# Nanobody design against a fatty acid-binding protein

The target is a fatty acid-binding protein from Plakobranchidae.

Target sequence: MDSSFIGSWKLDPSKNVGMEAFGKAMGLPPDQVENYNKLSYVVTMTQDGEKFTVSVDFAGAMPNRSYTMKLGETIDYNSAAGVTAKLTVTMDNGKVLETYENEEKKTKWTVQRSVAGNEMTAVTKLGDATLTQVLIKV

Starting nanobody, numbered sequentially along the chain: EVQLVESGGGLVQAGGSLRLSCAASGSNYRFYGVRWYRQAPGKQRELVASITSGGSTKYVDSVKGRFTISRDNAENTLYLQMNSLKPEDTAVYYCWDGFGLVDYFGYWGQGTQVTVSS

Predicted structure:
């Protein structure tokens, strides 16, 4: 994993783009979409040799999660939502691509991450729906 | 649009029991990784119990031995049996399901009030 991604990153919910349309595409009621649009969390990325660890601290809003893997490896991932998916993480042209697939429900989504200075942009895609979020290095 | 609806809340004396139910709108909805949360006045929402699609259960220590989470796939309904209730269990209880959604997204119920009098 590129060293620019290593560290702790706090989601700035004021910079979310597309949450209303994204939540509607998932079938969320509007009040729940608003609640998710206010959610903040801290992502911590560390690396030890070929393995990297991603930890997410939701500050009590939901169960924290953590995973350790190598680039290009496919692992069984348990989401904070309690959904099991196959997760593969790759690097391409300095960007991180996370690919998730829930085989039981036939749902796929991706998160592409890029870093510029102290900002990480995370773009989540589910079908035609796109959510853009910005995390600030802390 | 998915809606989860809780029922079974109310006022009960300490030591009593309540059974909460959670149902989803529509006959095609399938519960996946289900949780019950609660939120007491002035506090953050906390996880109480969870059940995986495979039937494995987990509980927060304060309710172990008193609360039982279960699911009935045939009736498409989830339950929280709450025994030996204490005033500390007073809260709004929410069901939640993380069906097929991106990472931390899931469907919240609207909540049902549980009040335990001393």
């Amino acid at each position: 994993m590129d060293s620019s991604f290593i560290g702790s990153w706090k989601l700035d919910p004021s910079k979310n783009v597309g949450m209303e349309a994204f939540g509607k595409a998932m079938g969320l009621p509007p009040d729940q979409v608003e609640n998710y649009n206010k959610l903040s969390y801290v992502v911590t990325m560390t690396q030890d040799g070929e393995k990297f660890t991603v930890s997410v601290d939701f500050a009590g809003a939901m169960p924290n999660r953590s995973y350790t893997m190598k680039l290009g490896e496919t692992i069984d991932y348990n989401s904070a939502a309690g959904v099991t998916a196959k997760l593969t993480v790759t690097m391409d042209n300095g960007k991180v691509l996370e690919t998730y697939e829930n085989e039981e429900k036939k749902t796929k989504w991706t998160v592409q991450r890029s870093v510029a200075g102290n900002e990480m942009t995370a773009v989540t895609k589910l079908g035609d729906a796109t959510l853009t979020q910005v995390l600030i290095k802390v | 649009e998915v809606q989860l609806v809780e029922s079974g809340g109310g006022l009960v004396q300490a030591g009593g029991s309540l059974r909460l139910s959670c149902a989803a709108s529509g006959s095609n909805y399938r519960f996946y990784g289900v949780r019950w949360y609660r939120q007491a006045p002035g506090k953050q929402r906390e996880l109480v119990a969870s059940i995986t699609s495979g039937g494995s259960t987990k509980y927060v220590d304060s309710v172990k031995g008193r609360f039982t989470i279960s699911r009935d796939n045939a009736e498409n309904t989830l339950y929280l049996q709450m025994n030996s209730l204490k005033p500390e269990d007073t809260a709004v209880y929410y069901c939640w399901d993380g069906f097929g959604l991106v990472d931390y997204f899931g469907y919240w119920g609207q909540g049902t009030q549980v009040t335990v009098s001393s």

Every structure here, like every gain, loss or neutral effect, is a computational estimate rather than a measurement.

## The CDR3 loop

The first design makes the substitution Val102→Pro in the binder's CDR3, and predicted affinity increases. Valine and proline touch the same nonpolar target residues, Phe22, Trp109 and Leu126, so the contacts do not explain the gain. Proline may preserve the hydrophobic fit while stiffening the loop. This becomes the best design so far.

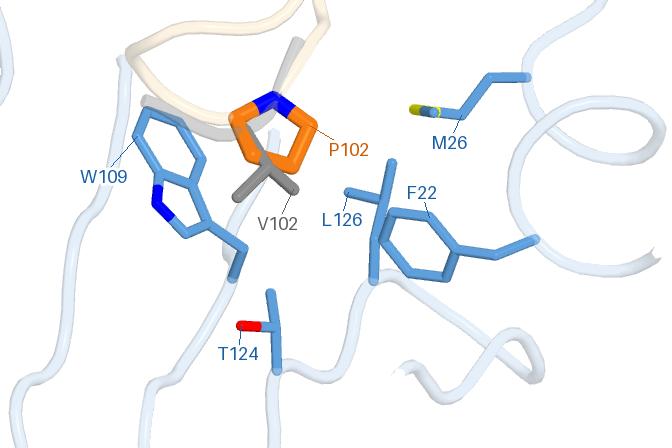
Val102→Pro, with the old side chain in gray, the new one in orange and target residues, including Phe22, Trp109 and Leu126, in blue. Only one of the repeated predictions is pictured each time, with dashes for its possible hydrogen bonds; only those that persist from model to model count as bonds in the text.

Next come Gly98→Pro, Phe99→Thr, Leu101→Val and Phe105→Tyr, all in CDR3, which together are predicted to be helpful. Pro98 reaches the target's Val83, where glycine had no stable partner. Position 99 trades the target's Lys105 for Met26 and Leu28, and position 101 moves from Met26 to Leu126. The binder's Tyr105 keeps Phe22, Met26 and Tyr36 but gives up Met19 and Leu131. Nearby, the binder's Asp103 gains backbone hydrogen bonds with the target's Ser79 and Ala81, although its Tyr104 loses a bond to Gln133. A better-seated loop could explain the gain, but no single substitution can be credited. All four are carried forward.

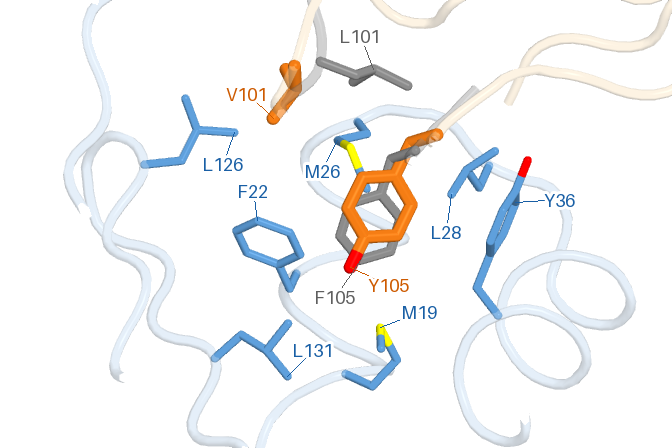
Phe105→Tyr and Leu101→Val near target residues Phe22, Met26, Tyr36 and Leu126.

## The flanks of CDR3 and their CDR1 neighbors

Combining Tyr32→Trp and Arg35→Ile in CDR1 with Thr99→Met and Gly106→Leu in CDR3 is predicted to be very harmful. The complex cannot be modelled reliably, so only the old contacts can guide us. Tyr32 lay against the target's Val83, Glu104 and Lys105, and Thr99 against Met26 and Leu28. Arg35 hydrogen-bonded to the backbone of Ala80 and Ala81, which an isoleucine side chain cannot do, and Gly106 bonded through its own backbone to Tyr36. Any of the changes could be responsible, and none is kept.

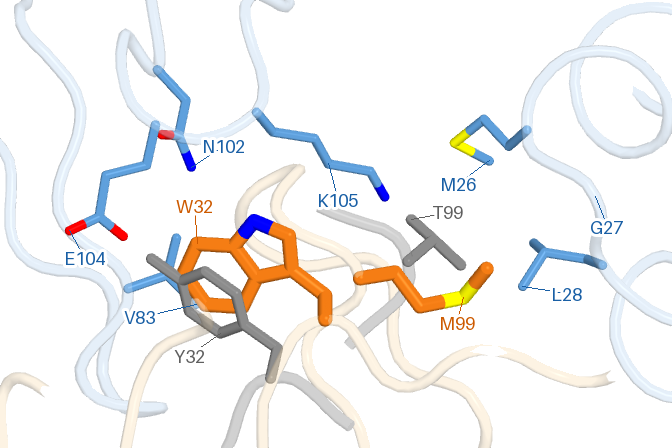
Tyr32→Trp and Thr99→Met with target residues Met26, Leu28, Val83, Glu104 and Lys105.

With Pro98→Asp and Val101→Lys in CDR3, predicted affinity decreases sharply. Asp98 stays against the target's Val83 and adds a hydrogen bond to Ser79. Lys101 still touches Leu126, reaches Thr107 and bonds to the Met26 backbone. Meanwhile, the binder's Asp103 loses its backbone bonds with Ser79 and Ala81. Charged groups are costly to strip of water, and the new bonds probably do not repay that cost in such nonpolar surroundings. The pair is dropped.

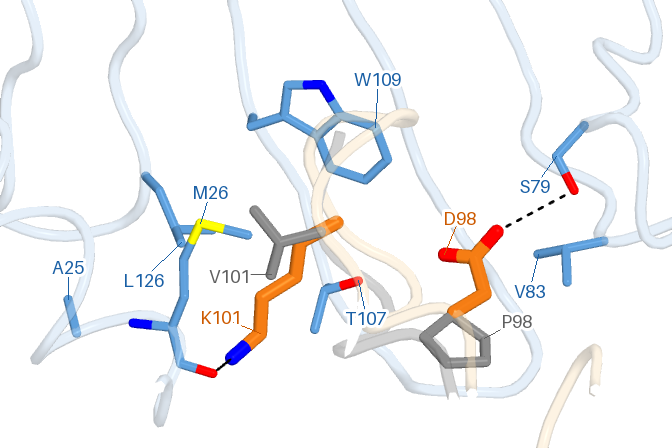
Val101→Lys and Pro98→Asp beside target residues Met26, Ser79, Val83, Thr107 and Leu126.

The CDR3 pair Thr99→Val and Tyr105→Leu also brings a large decrease in predicted affinity. Valine, similar in shape to threonine, keeps the target's Met26 and Leu28. Leu105 retains Tyr36 and picks up Leu28, but no longer reaches Phe22 or Met26, and the binder's Pro102 loses the target's Trp109. Leucine may fill this space less well than an aromatic ring, though the substitutions are not tested separately. Neither is retained.

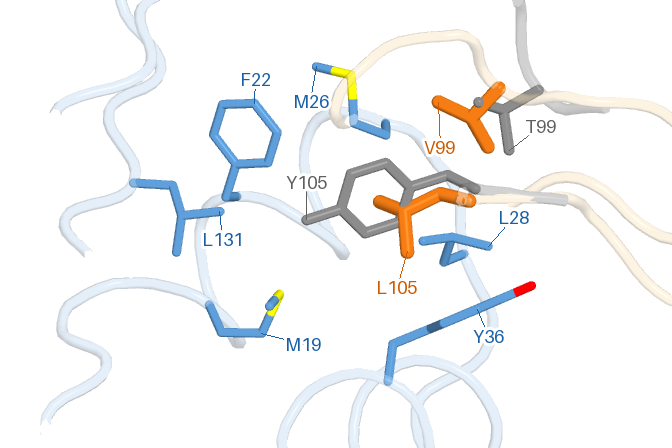
Tyr105→Leu and Thr99→Val among target residues Phe22, Met26, Leu28 and Tyr36.

On its own, Gly106→Asp in CDR3 is predicted to be severely harmful. Glycine's backbone hydrogen-bonded to the target's Tyr36, whereas the aspartate variant has no dependable binding arrangement. Since the earlier design carrying leucine here behaved alike, charge is unlikely to be the whole explanation. The position may lack room for a side chain, or need a backbone bend that suits glycine, which therefore stays.

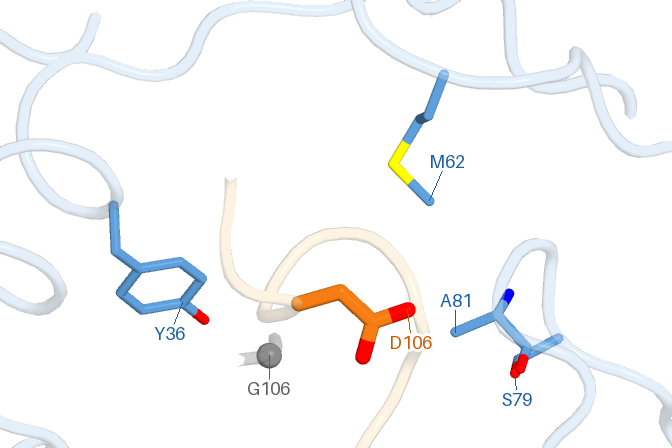
Gly106→Asp with target residues Tyr36, Met62, Ser79 and Ala81.

## The interface edge and the anchors of CDR3

Gly33→Ala in CDR1 and Thr52→Ser in CDR2 together increase predicted affinity. Neither old residue had a lasting target contact. Ser52 still has none, and Ala33 only grazes the target's Ala81 and Gly82. Farther away, the binder's Pro102 gains the target's Ala85 and Tyr100, while its Asp103 leaves Tyr77 and meets Trp109. The benefit may be indirect, through the way CDR3 settles, and cannot be assigned to either substitution. Both join the best design so far.

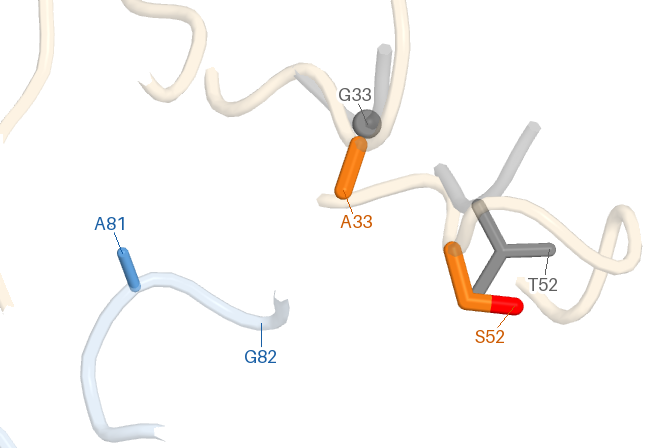
Gly33→Ala and Thr52→Ser, shown with target residues Ala81 and Gly82.

Introducing Thr99→Phe and Gly106→Val into CDR3 is predicted to do great harm. Thr99 rested on the target's Met26 and Leu28 and Gly106 bonded to Tyr36, but the new complex is too uncertain to read. Phenylalanine occupied position 99 in the starting nanobody, whereas every replacement of Gly106 has accompanied an unreliable model. Valine is thus the likelier cause, and the pair is discarded.

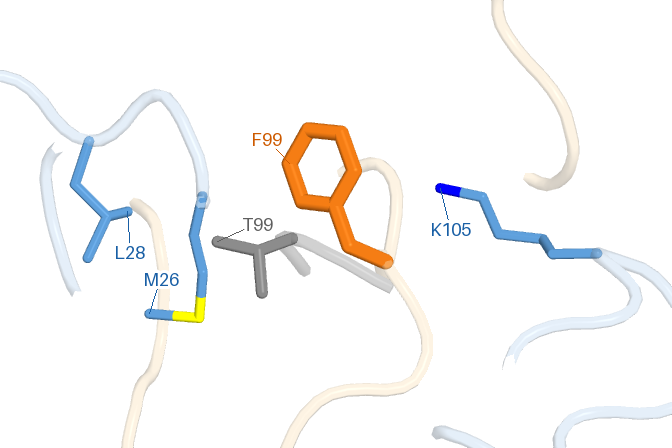
Thr99→Phe near target residues Met26, Leu28 and Lys105.

Val34→Pro, in CDR1, is predicted to be harmless. Neither residue makes a persistent contact with the target, which may be why the exchange matters so little. The binder's neighboring Arg35 gains a hydrogen bond to the target's Ala81 backbone without evident benefit, and Val34 is retained.

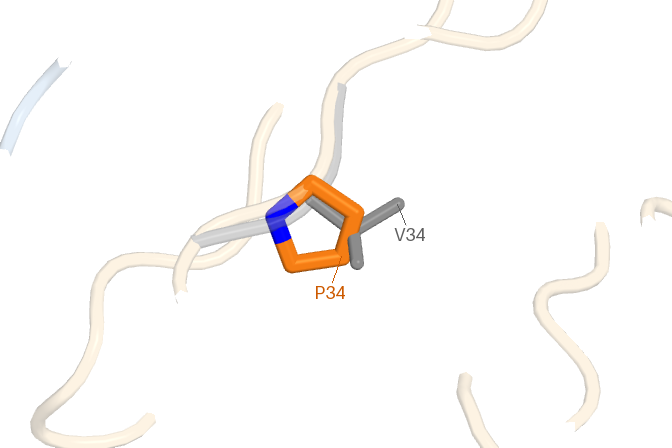
Val34→Pro, with no target residue close enough to be drawn.

When Arg35→Gly in CDR1 accompanies Tyr104→Trp in CDR3, predicted affinity falls steeply. Glycine gives up arginine's bond to the target's Ala80 backbone and its contact with Ala81. Tyr104 sat among the target's Tyr36, Leu39, Tyr41, Phe58 and Met62. Tryptophan keeps much of this cluster and reaches Arg65, but loses Leu39. The whole binder shifts, forming a salt bridge from its Asp103 to Arg65 while its Tyr32 leaves Val83. The missing arginine, the larger ring or both may unseat it, and neither change is kept.

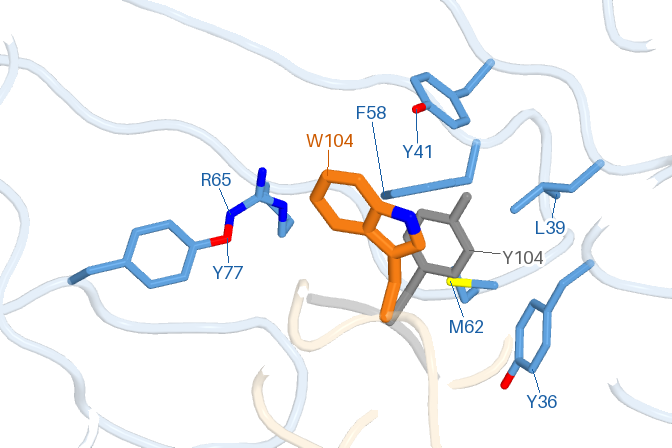
Tyr104→Trp among target residues Tyr36, Leu39, Tyr41, Phe58, Met62 and Arg65.

The following design joins Tyr32→Arg in CDR1 to Pro102→Tyr, Asp103→Thr and Tyr105→Val in CDR3, and is predicted to be strongly harmful. No trustworthy placement emerges. Previously, Tyr32 lay on the target's Val83 and bonded to Thr84, while the three CDR3 residues all touched Trp109, and Tyr105 also met Phe22, Met26 and Tyr36. Enlarging position 102 while shrinking 105 could spoil this shared fit, but the cause is unresolved. The design is set aside.

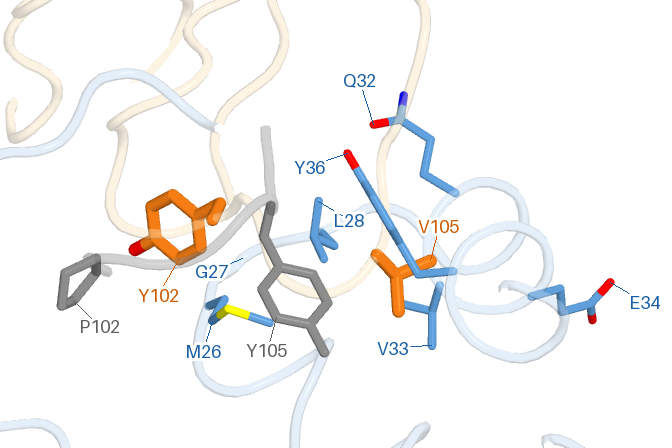
Pro102→Tyr and Tyr105→Val, with the variant laid onto the earlier design's pose, near target residues Met26, Leu28, Gln32 and Tyr36.

Predicted affinity drops greatly with Tyr32→Trp in CDR1, Ser53→His in CDR2, and Pro98→Leu and Tyr104→Arg in CDR3. Trp32 keeps the target's Val83, Glu104 and Lys105 but loses the bond to Thr84. His53 hydrogen-bonds to Glu104, which serine only brushed, and Leu98 keeps Val83 while adding a backbone bond to Lys105. Arg104 loses Leu39 and brings a charge against Tyr41, Phe58 and Met62, and the binder's Asp103 loses its backbone bonds. A poorer hydrophobic fit and a looser loop may outweigh the new bonds. None of the four is adopted.

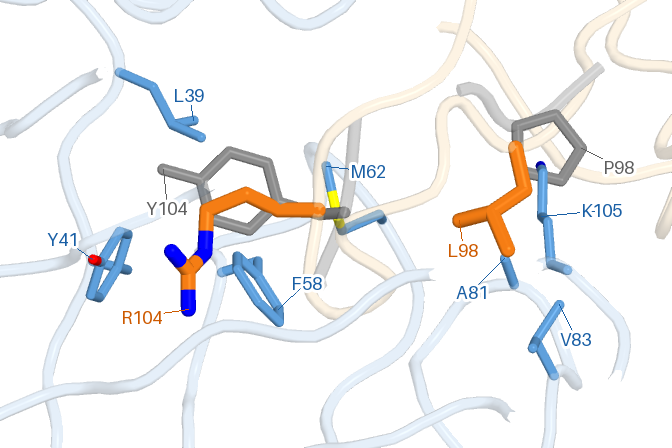
Tyr104→Arg and Pro98→Leu with target residues Leu39, Tyr41, Phe58, Met62, Val83 and Lys105.

## CDR1 and the aromatic end of CDR3

Ala33→Tyr in CDR1 with Tyr107→Met in CDR3 is predicted to be highly harmful. Tyr33 leans on the target's Gly82, while the binder's Arg35 loses Ala80 and Ala81, perhaps crowded out by the ring. Met107 keeps the target's Leu28 but loses Gly27 and tyrosine's hydrogen bond to the Met26 backbone. A new salt bridge from the binder's Asp97 to the target's Lys105 apparently cannot compensate. The best design so far is unchanged.

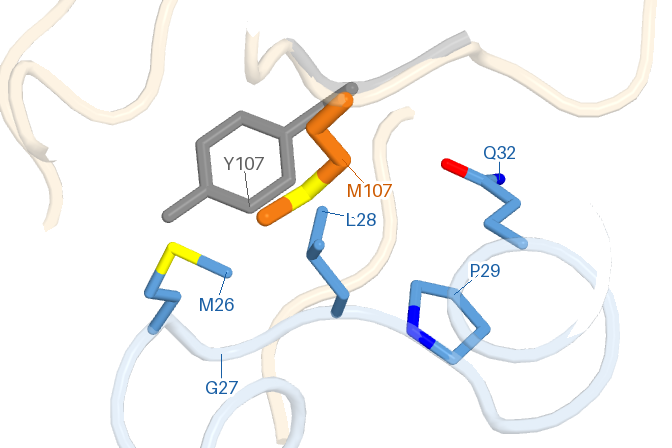
Tyr107→Met beside target residues Met26, Gly27 and Leu28.

Arg30→Ser and Val34→Pro, both in CDR1, leave predicted affinity about the same. Arg30 only skimmed the target's Lys105, and neither new residue has a steady partner. As with Val34→Pro alone, the binder's Arg35 gains a bond to the Ala81 backbone. Arg30 therefore seems dispensable, but the pair offers no advantage and is not carried forward.

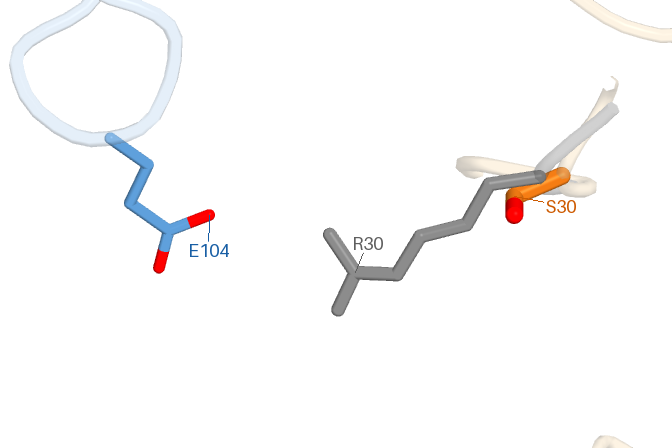
Arg30→Ser with target residue Glu104.

Pairing Tyr32→Trp in CDR1 with Tyr105→Leu in CDR3 decreases predicted affinity markedly. Trp32 adds the target's Asn102 and exchanges the hydrogen bond with Thr84 for one with Glu104. Leu105 keeps Met26 and Tyr36 but loses Phe22 and Trp109, and the binder's Pro102 slips from the target's Ala85, Tyr100 and Trp109 toward Phe22. This echoes the earlier Leu105 design and suggests that a ring at 105 supports the loop, though Trp32 may share responsibility. Both tyrosines stay.

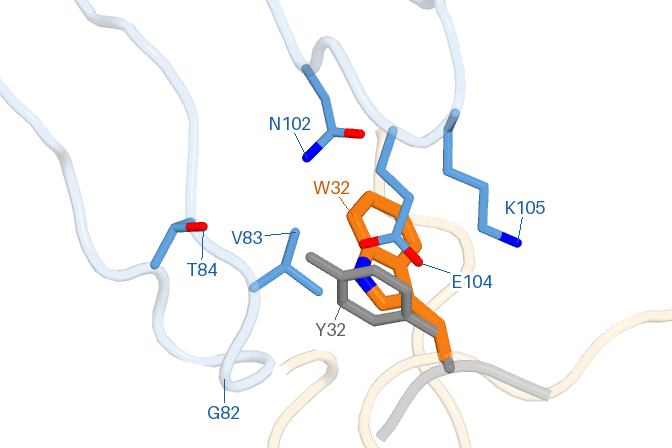
Tyr32→Trp near target residues Val83, Thr84, Asn102, Glu104 and Lys105.

For Pro98→Val with Tyr107→His, both in CDR3, the predicted effect is a large decrease in affinity. Valine preserves the contact with the target's Val83 but lacks proline's backbone constraint. Histidine, like methionine before it, keeps Leu28 while losing Gly27 and the bond to Met26. The binder's Asp103 gains Arg65 and Tyr77, but its Pro102 loses Ala85 and Tyr100. Either substitution could be disturbing the loop, and both are left out.

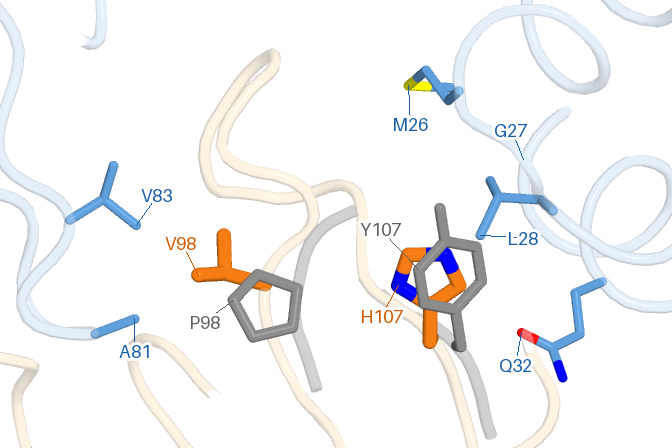
Tyr107→His and Pro98→Val with target residues Met26, Gly27, Leu28 and Val83.

## The whole interface

The best design overall carries Gly33→Ala, Thr52→Ser, Gly98→Pro, Phe99→Thr, Leu101→Val, Val102→Pro and Phe105→Tyr. Its predicted affinity is far higher than that of the starting nanobody, and its interface is modelled with confidence.

Final sequence: EVQLVESGGGLVQAGGSLRLSCAASGSNYRFYAVRWYRQAPGKQRELVASISSGGSTKYVDSVKGRFTISRDNAENTLYLQMNSLKPEDTAVYYCWDPTGVPDYYGYWGQGTQVTVSS

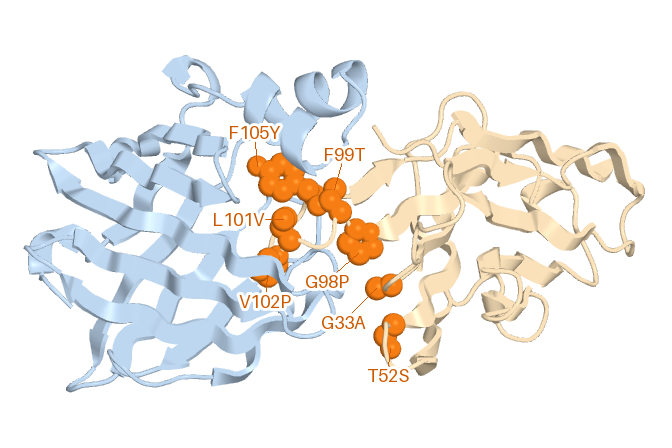
The whole final complex, with the target in pale blue, the binder in pale orange and side chains that differ from the start as orange spheres.

The predictions favor a binder whose CDR3 carries the interface, with compact, uncharged residues followed by aromatic ones. Pro98 suits the target's Val83, Thr99 suits Met26 and Leu28, and Val101 and Pro102 fit around Trp109. The binder's Asp103 holds Ser79 and Ala81 through its backbone. Tyrosine is favored at 104 for the cluster around the target's Phe58, at 105 for Phe22, Met26 and Trp109, and at 107 for its bond to the Met26 backbone. In CDR1, the models favor Tyr32 against Val83, a small residue at 33 and Arg35 bonding to Ala80, while positions 30 and 34 tolerate the changes tried.

The clearest thing to avoid is replacing Gly106. Less certainly, because these changes came in combinations, the predictions disfavor new charges at 98, 101 or 104, loss of the ring at 105, and extra hydrogen bonds or salt bridges gained at the expense of the loop's nonpolar fit.